Mutations at the interface of a minibinder for a DUF6895 domain-containing protein

The target is a DUF6895 domain-containing protein from Lacticaseibacillus sharpeae, and the binder is an 82-residue minibinder.

Target sequence: MDAYVITHSVFYMTDSGTQMITDRHLRKSIRLLLIAIIANNYLEENIDILAEAILGLCFIQPDKVEMSFIDSAIEYILSKQNLDGSFYGPKSNELRNLSEFEKKYHTTLVVLGVLNAYKRKEYSSNY

Starting binder sequence: MSDFSSERPSRLLRKLRSILSKSSDDDNEVVFEDSDGERYVLEEDDGGFSLIRLDPDTGEPIEEDRIEIRNEGDKLVIRRVQ

Every structure and every effect on binding below comes from computation, not from the bench, and should be read as a prediction.

1. Problem. The parent is the starting binder. Does D34→L + L42→F, with both residues on strands, improve its predicted affinity for the target? Solution. No, predicted affinity drops, and the parent stands. In the parent, D34 pairs backbone to backbone with the target's M1, while L42 packs against the target's L32, I35 and A36. The model finds no dependable placement for the mutant, so its new contacts are unknown. The larger F42 ring may crowd a site that suits leucine, but the two mutations are not separated.

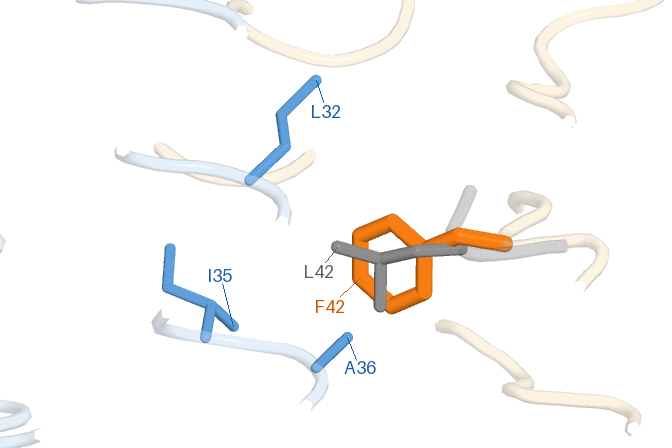
Close-up of L42→F, old side chain gray and new one orange, with the target's L32, I35 and A36 in blue. Each close-up shows one of several predicted models, with close polar atoms joined by dashes; some don't hold up in repeat predictions, and the text doesn't count them.

2. Problem. Would L20→Y, on the binder's first helix, strengthen how the parent grips the target? Solution. No, it is predicted to weaken the grip, and L20 is kept. L20 lies only lightly against the target's L26, S29 and L33. With tyrosine the model gives no pose to trust. A plausible reason is size: the bulkier side chain may not fit where leucine makes only light contact.

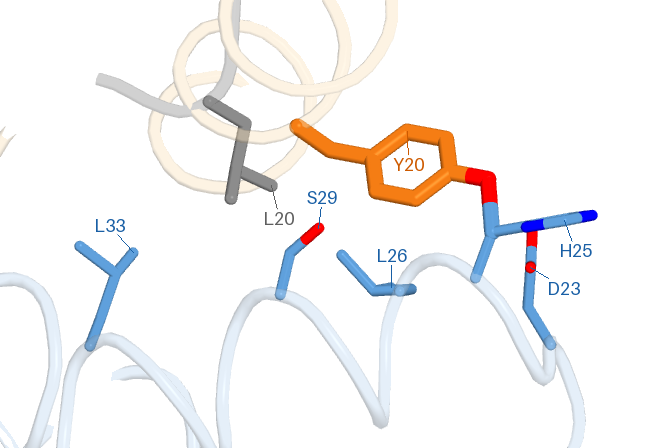
Close-up of L20→Y with the target's D23, H25, L26, S29 and L33.

3. Problem. Classify the I19→M + L20→E mutant, changed at two neighboring helix positions, as affinity-enhancing, affinity-reducing or neutral. Solution. Affinity-reducing, by prediction; the parent is unchanged. I19 packs on the target's M1, V5 and I6, and L20 grazes L26, S29 and L33. The mutant's placement is too uncertain to show what replaces these contacts. E20 puts a negative charge near largely greasy target residues, which may be costly, though the share owed to I19→M cannot be told.

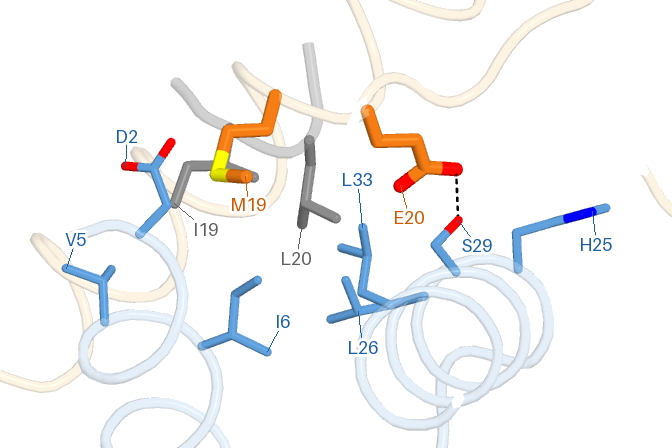
Close-up of I19→M + L20→E with the target's D2, V5, I6, H25, L26, S29 and L33.

4. Problem. Suppose F4→S were present in the loop before the first helix. Would the parent become a poorer binder? Solution. Yes, a poorer one is predicted, and F4 stays. The parent's F4 ring rests on the target's H106. No reliable pose emerges for the mutant, but serine is small and polar and cannot supply the same aromatic surface, which probably accounts for the loss.

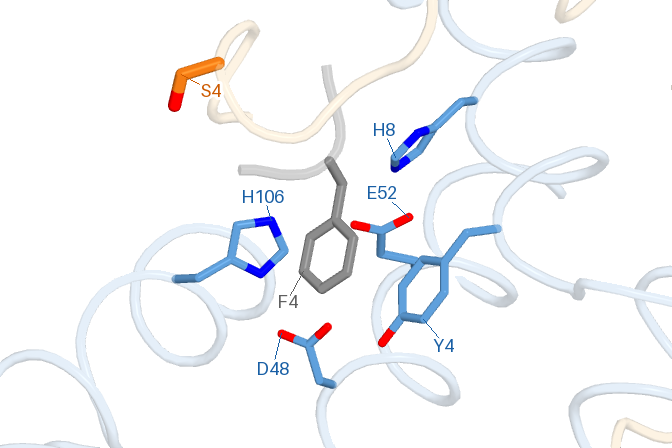
Close-up of F4→S, the mutant laid onto the parent's pose, with the target's Y4, H8, D48, E52 and H106.

5. Problem. Is R80→E, on the binder's last strand, a gain-of-affinity substitution? Solution. No, it is predicted to reduce affinity, so R80 is retained. R80 touches the target's L43 only slightly, and the mutant cannot be placed with confidence. Glutamate is shorter and reverses the charge, so it may cover L43 less well; such a light contact explains the result only in part.

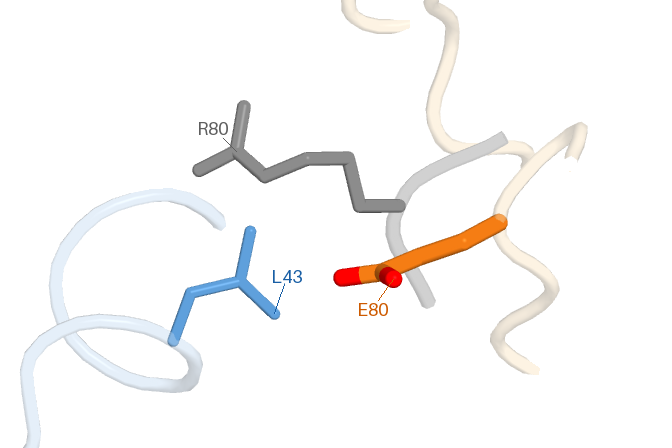
Close-up of R80→E with the target's L43.

6. Problem. Does N28→A, in the loop ahead of the first strand, improve the parent's predicted affinity? Solution. No, predicted affinity drops, and the parent keeps N28. This asparagine sits loosely beside the target's K28 and L32. The model does not settle on a pose for the mutant. Alanine lacks the polar amide group, so it may be a poorer neighbor for the charged lysine.

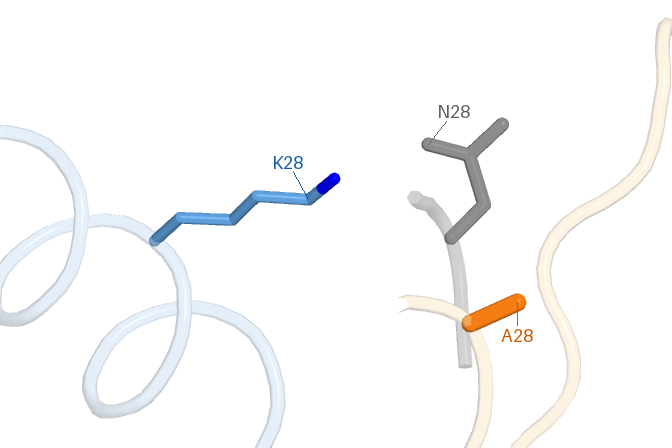
Close-up of N28→A with the target's K28.

7. Problem. Would S24→P, in the same loop, strengthen the grip? Solution. Yes, it is predicted to strengthen binding by a large margin, and S24→P enters the parent. Neither S24 nor P24 holds a steady contact with the target. The gains lie nearby: the binder's D27 hydrogen-bonds to the target's H25, N28 hydrogen-bonds to K28, and V30 now packs on S29. Proline is stiffer than serine, so it may help hold the loop in a shape that favors these contacts.

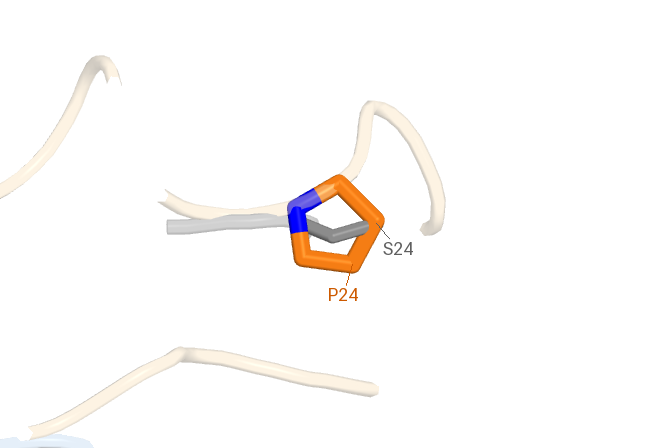
Close-up of S24→P, where no target residue is close enough to be drawn.

8. Problem. Classify F4→A + D74→S, with both residues in loops, as affinity-enhancing, affinity-reducing or neutral in the new parent. Solution. Affinity-reducing, and strongly so by prediction; neither mutation is kept. In this parent F4 packs on the target's H8, and D74 lies lightly against S72 and E75. The mutant has no trustworthy pose. Alanine removes the ring at position 4, which may matter as it seemed to with F4→S, but D74→S could contribute too.

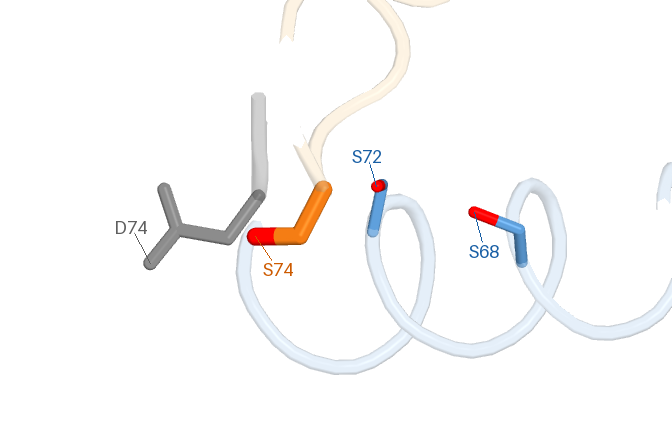
Close-up of D74→S, the mutant laid onto the parent's pose, with the target's S68 and S72.

9. Problem. Suppose L20→F were present on the first helix. Would the parent become a poorer binder? Solution. Yes, a much poorer one is predicted, and L20 remains. The leucine still only brushes the target's L26, S29 and L33, and the phenylalanine mutant yields no settled pose. Phenylalanine is as greasy as the site but bulkier than leucine, so size again looks like the likelier problem, as with L20→Y.

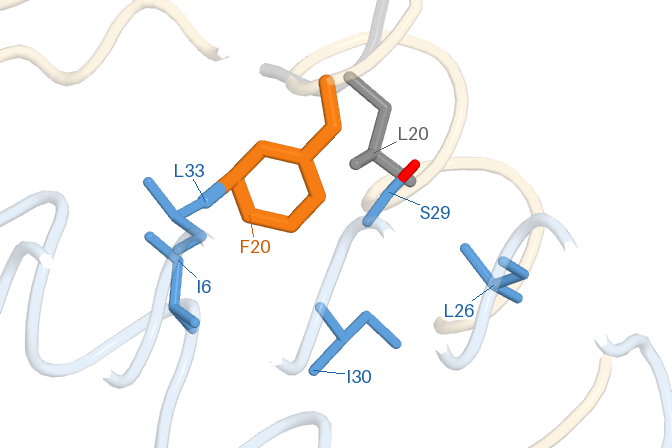
Close-up of L20→F with the target's I6, L26, S29, I30 and L33.

10. Problem. Is L76→Y, on the last strand, a gain-of-affinity substitution? Solution. Yes, affinity is predicted to improve, and L76→Y joins S24→P in the parent. L76 packs on the target's Y42, F69 and S72; Y76 packs on V65 and F69 instead. Elsewhere, the binder's S35 gains contact with M1, while E44 loses a salt bridge with R31. The likely benefit is an aromatic side chain beside the aromatic F69.

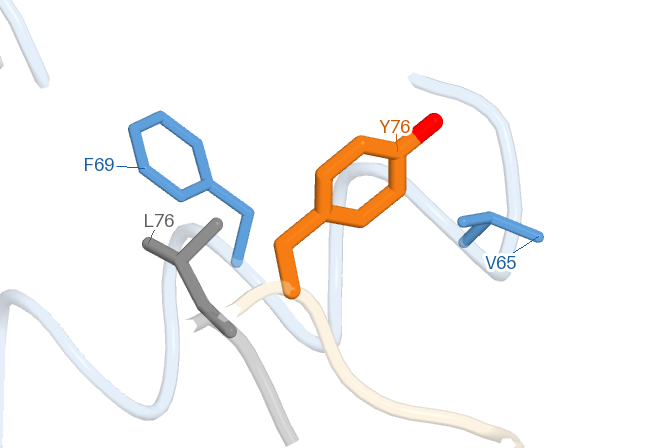
Close-up of L76→Y, the old binder laid onto the new pose, with the target's V65 and F69.

11. Problem. Does V30→L, on the first strand, improve the parent's predicted affinity? Solution. No, predicted affinity drops sharply, and V30 stays. Both valine and leucine pack on the target's S29, L32 and L33, so the direct contacts do not explain the fall. The one listed loss is the binder's L51 against A39. Leucine's extra bulk may disturb the fit around it, but that is a tentative reading.

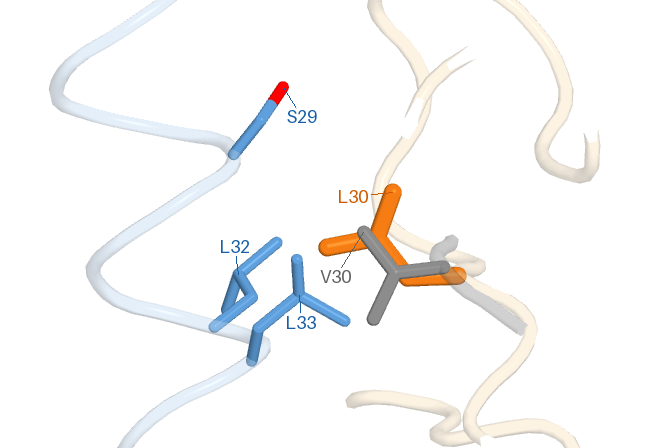
Close-up of V30→L with the target's S29, L32 and L33.

12. Problem. Would S2→E, near the binder's start, strengthen the grip? Solution. No, predicted binding stays roughly where it was, and the mutation is not carried forward. Neither side chain makes a steady contact with the target, which fits the lack of effect. The binder's S35 does lose its packing on M1, apparently at little cost.

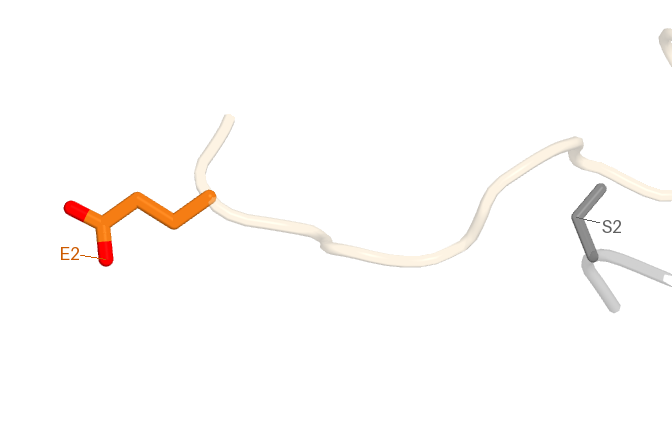
Close-up of S2→E, the old binder laid onto the new pose, with no target residue close enough to be drawn.

13. Problem. Classify R8→I, in the loop just before the first helix, as affinity-enhancing, affinity-reducing or neutral. Solution. Neutral, by prediction; the parent keeps R8. R8 has no steady target contact, whereas I8 packs on the target's S9, Y12 and M13. The binder's D27 also gains contact with K28, but L13 lets go of M13. New greasy contact at position 8 may be partly offset by that loss.

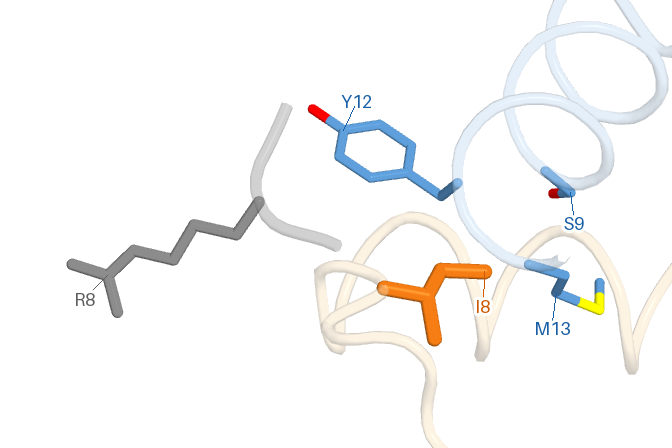
Close-up of R8→I, the old binder laid onto the new pose, with the target's S9, Y12 and M13.

14. Problem. Suppose M1→N + I19→R were present. Would the parent become a poorer binder? Solution. Yes, a far poorer one is predicted, and both mutations are dropped. The binder's M1 only skims the target's H106 and V110, and N1 makes no steady contact. I19 packs on D2, V5, I6 and L33, while R19 keeps only M1. L12 also loses V5 and H8, and F32 loses D2; new contacts by L20 with S29 and K75 with E75 do not make up for this. Charged arginine probably suits this greasy pocket poorly, though the pair was tested together.

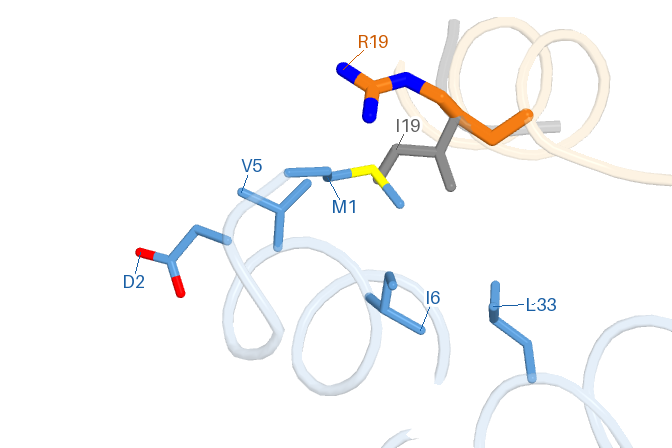
Close-up of I19→R with the target's M1, D2, V5, I6 and L33.

15. Problem. Is I19→Y + V30→L a gain-of-affinity combination? Solution. No, it is predicted to reduce affinity, and the parent is unchanged. Y19 packs on the target's M1, V5 and I6 and hydrogen-bonds to the backbone of D2, but gives up L33. L30 keeps valine's contacts with S29, L32 and L33. The binder's N28 loses its hydrogen bond to K28, and F32 loses D2 and A3. V30→L is already harmful alone, so this result cannot convict I19→Y.

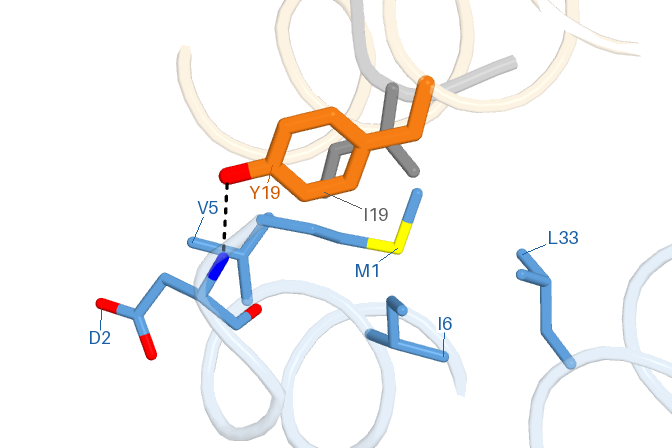
Close-up of I19→Y with the target's M1, D2, V5, I6 and L33.

16. Problem. Does S35→E, in a loop after the first strand, improve the parent's predicted affinity? Solution. No, predicted affinity is steady, and S35 is kept. Serine and glutamate both pack on the target's M1. E35 adds a salt bridge with K91 but also sits near the like-charged E94, so attraction and repulsion may roughly cancel.

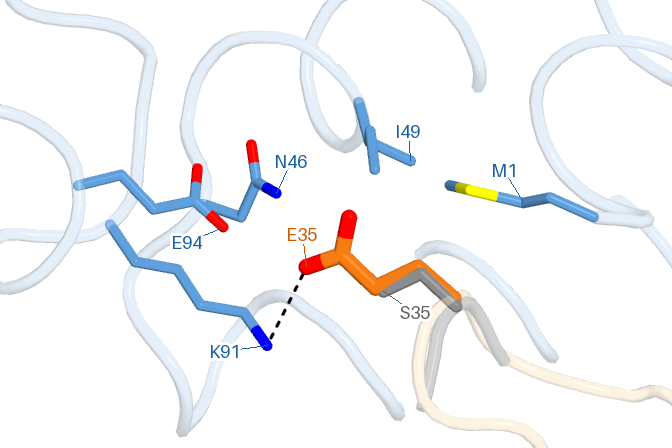
Close-up of S35→E with the target's M1, N46, I49, K91 and E94.

17. Problem. Would L20→M + F49→W, one on the first helix and one on the third strand, strengthen the grip? Solution. Yes, stronger binding is predicted, and both mutations enter the parent. L20's light touch becomes firmer packing of M20 on the target's L26. F49 packs on L32 and I35; W49 keeps I35, leaves L32 and reaches E66 and F69. Y76 loses V65. Tryptophan's larger aromatic surface may help, as may methionine's flexibility, but the pair does not show which matters.

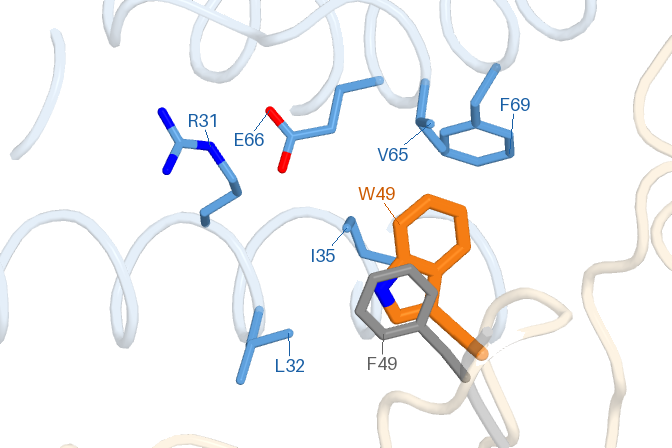
Close-up of F49→W with the target's R31, L32, I35, V65, E66 and F69.

18. Problem. Classify P9→D, on the first helix, as affinity-enhancing, affinity-reducing or neutral. Solution. Neutral, by prediction; P9 stays in the parent. P9 packs on the target's Y12, and D9 scarcely meets it. The binder's I78 also loses F69. These losses would suggest some harm, so the contacts do not explain why the prediction holds steady.

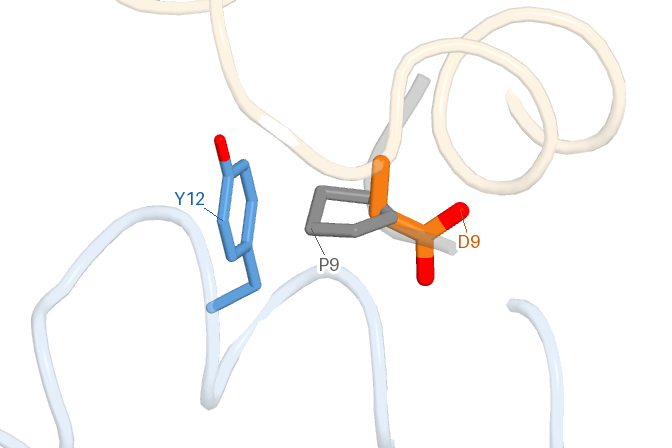
Close-up of P9→D with the target's Y12.

The best design is the parent left after the last problem. It carries L20→M, S24→P, F49→W and L76→Y, and is predicted to bind far better than the starting binder.

Final binder sequence: MSDFSSERPSRLLRKLRSIMSKSPDDDNEVVFEDSDGERYVLEEDDGGWSLIRLDPDTGEPIEEDRIEIRNEGDKYVIRRVQ

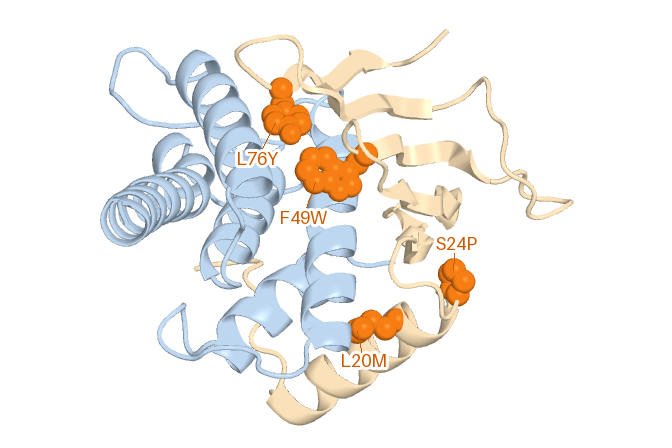
The whole final complex, target pale blue and binder pale orange, with the side chains that differ from the start as orange spheres.

What this target wants from a binder, as far as the predictions go, is a broad greasy face with a few polar contacts around it. On the binder's first helix, L12, L16 and I19 cover the target's V5, I6, S9 and M13. On its strands, V30, F32, L42 and L51 cover L32, L33, I35, A36 and A39, while W49, I69, Y76 and I78 gather around F69. Around them, D27 hydrogen-bonds to H25 and E44 forms a salt bridge with K28.

The predictions favor an aromatic residue at position 4, since serine alone does worse and alanine does far worse alongside D74→S. They favor valine over leucine at 30, tyrosine over leucine at 76, and proline over serine at 24, although P24 itself touches nothing on the target. At 20, tyrosine and phenylalanine are both unfavorable alone; methionine appears in a better design, but only together with F49→W, so neither earns separate credit. N28 and R80 are best left alone, given the losses with alanine and glutamate. At 19, isoleucine is the safe choice, yet every alternative was tried with a second mutation. The same doubt covers D34→L and L42→F.

Positions 2, 8, 9 and 35 tolerate the single changes tried, with no predicted gain. A new contact is therefore no guarantee of a better binder, and an unchanged set of contacts, as at V30→L, is no guarantee of safety.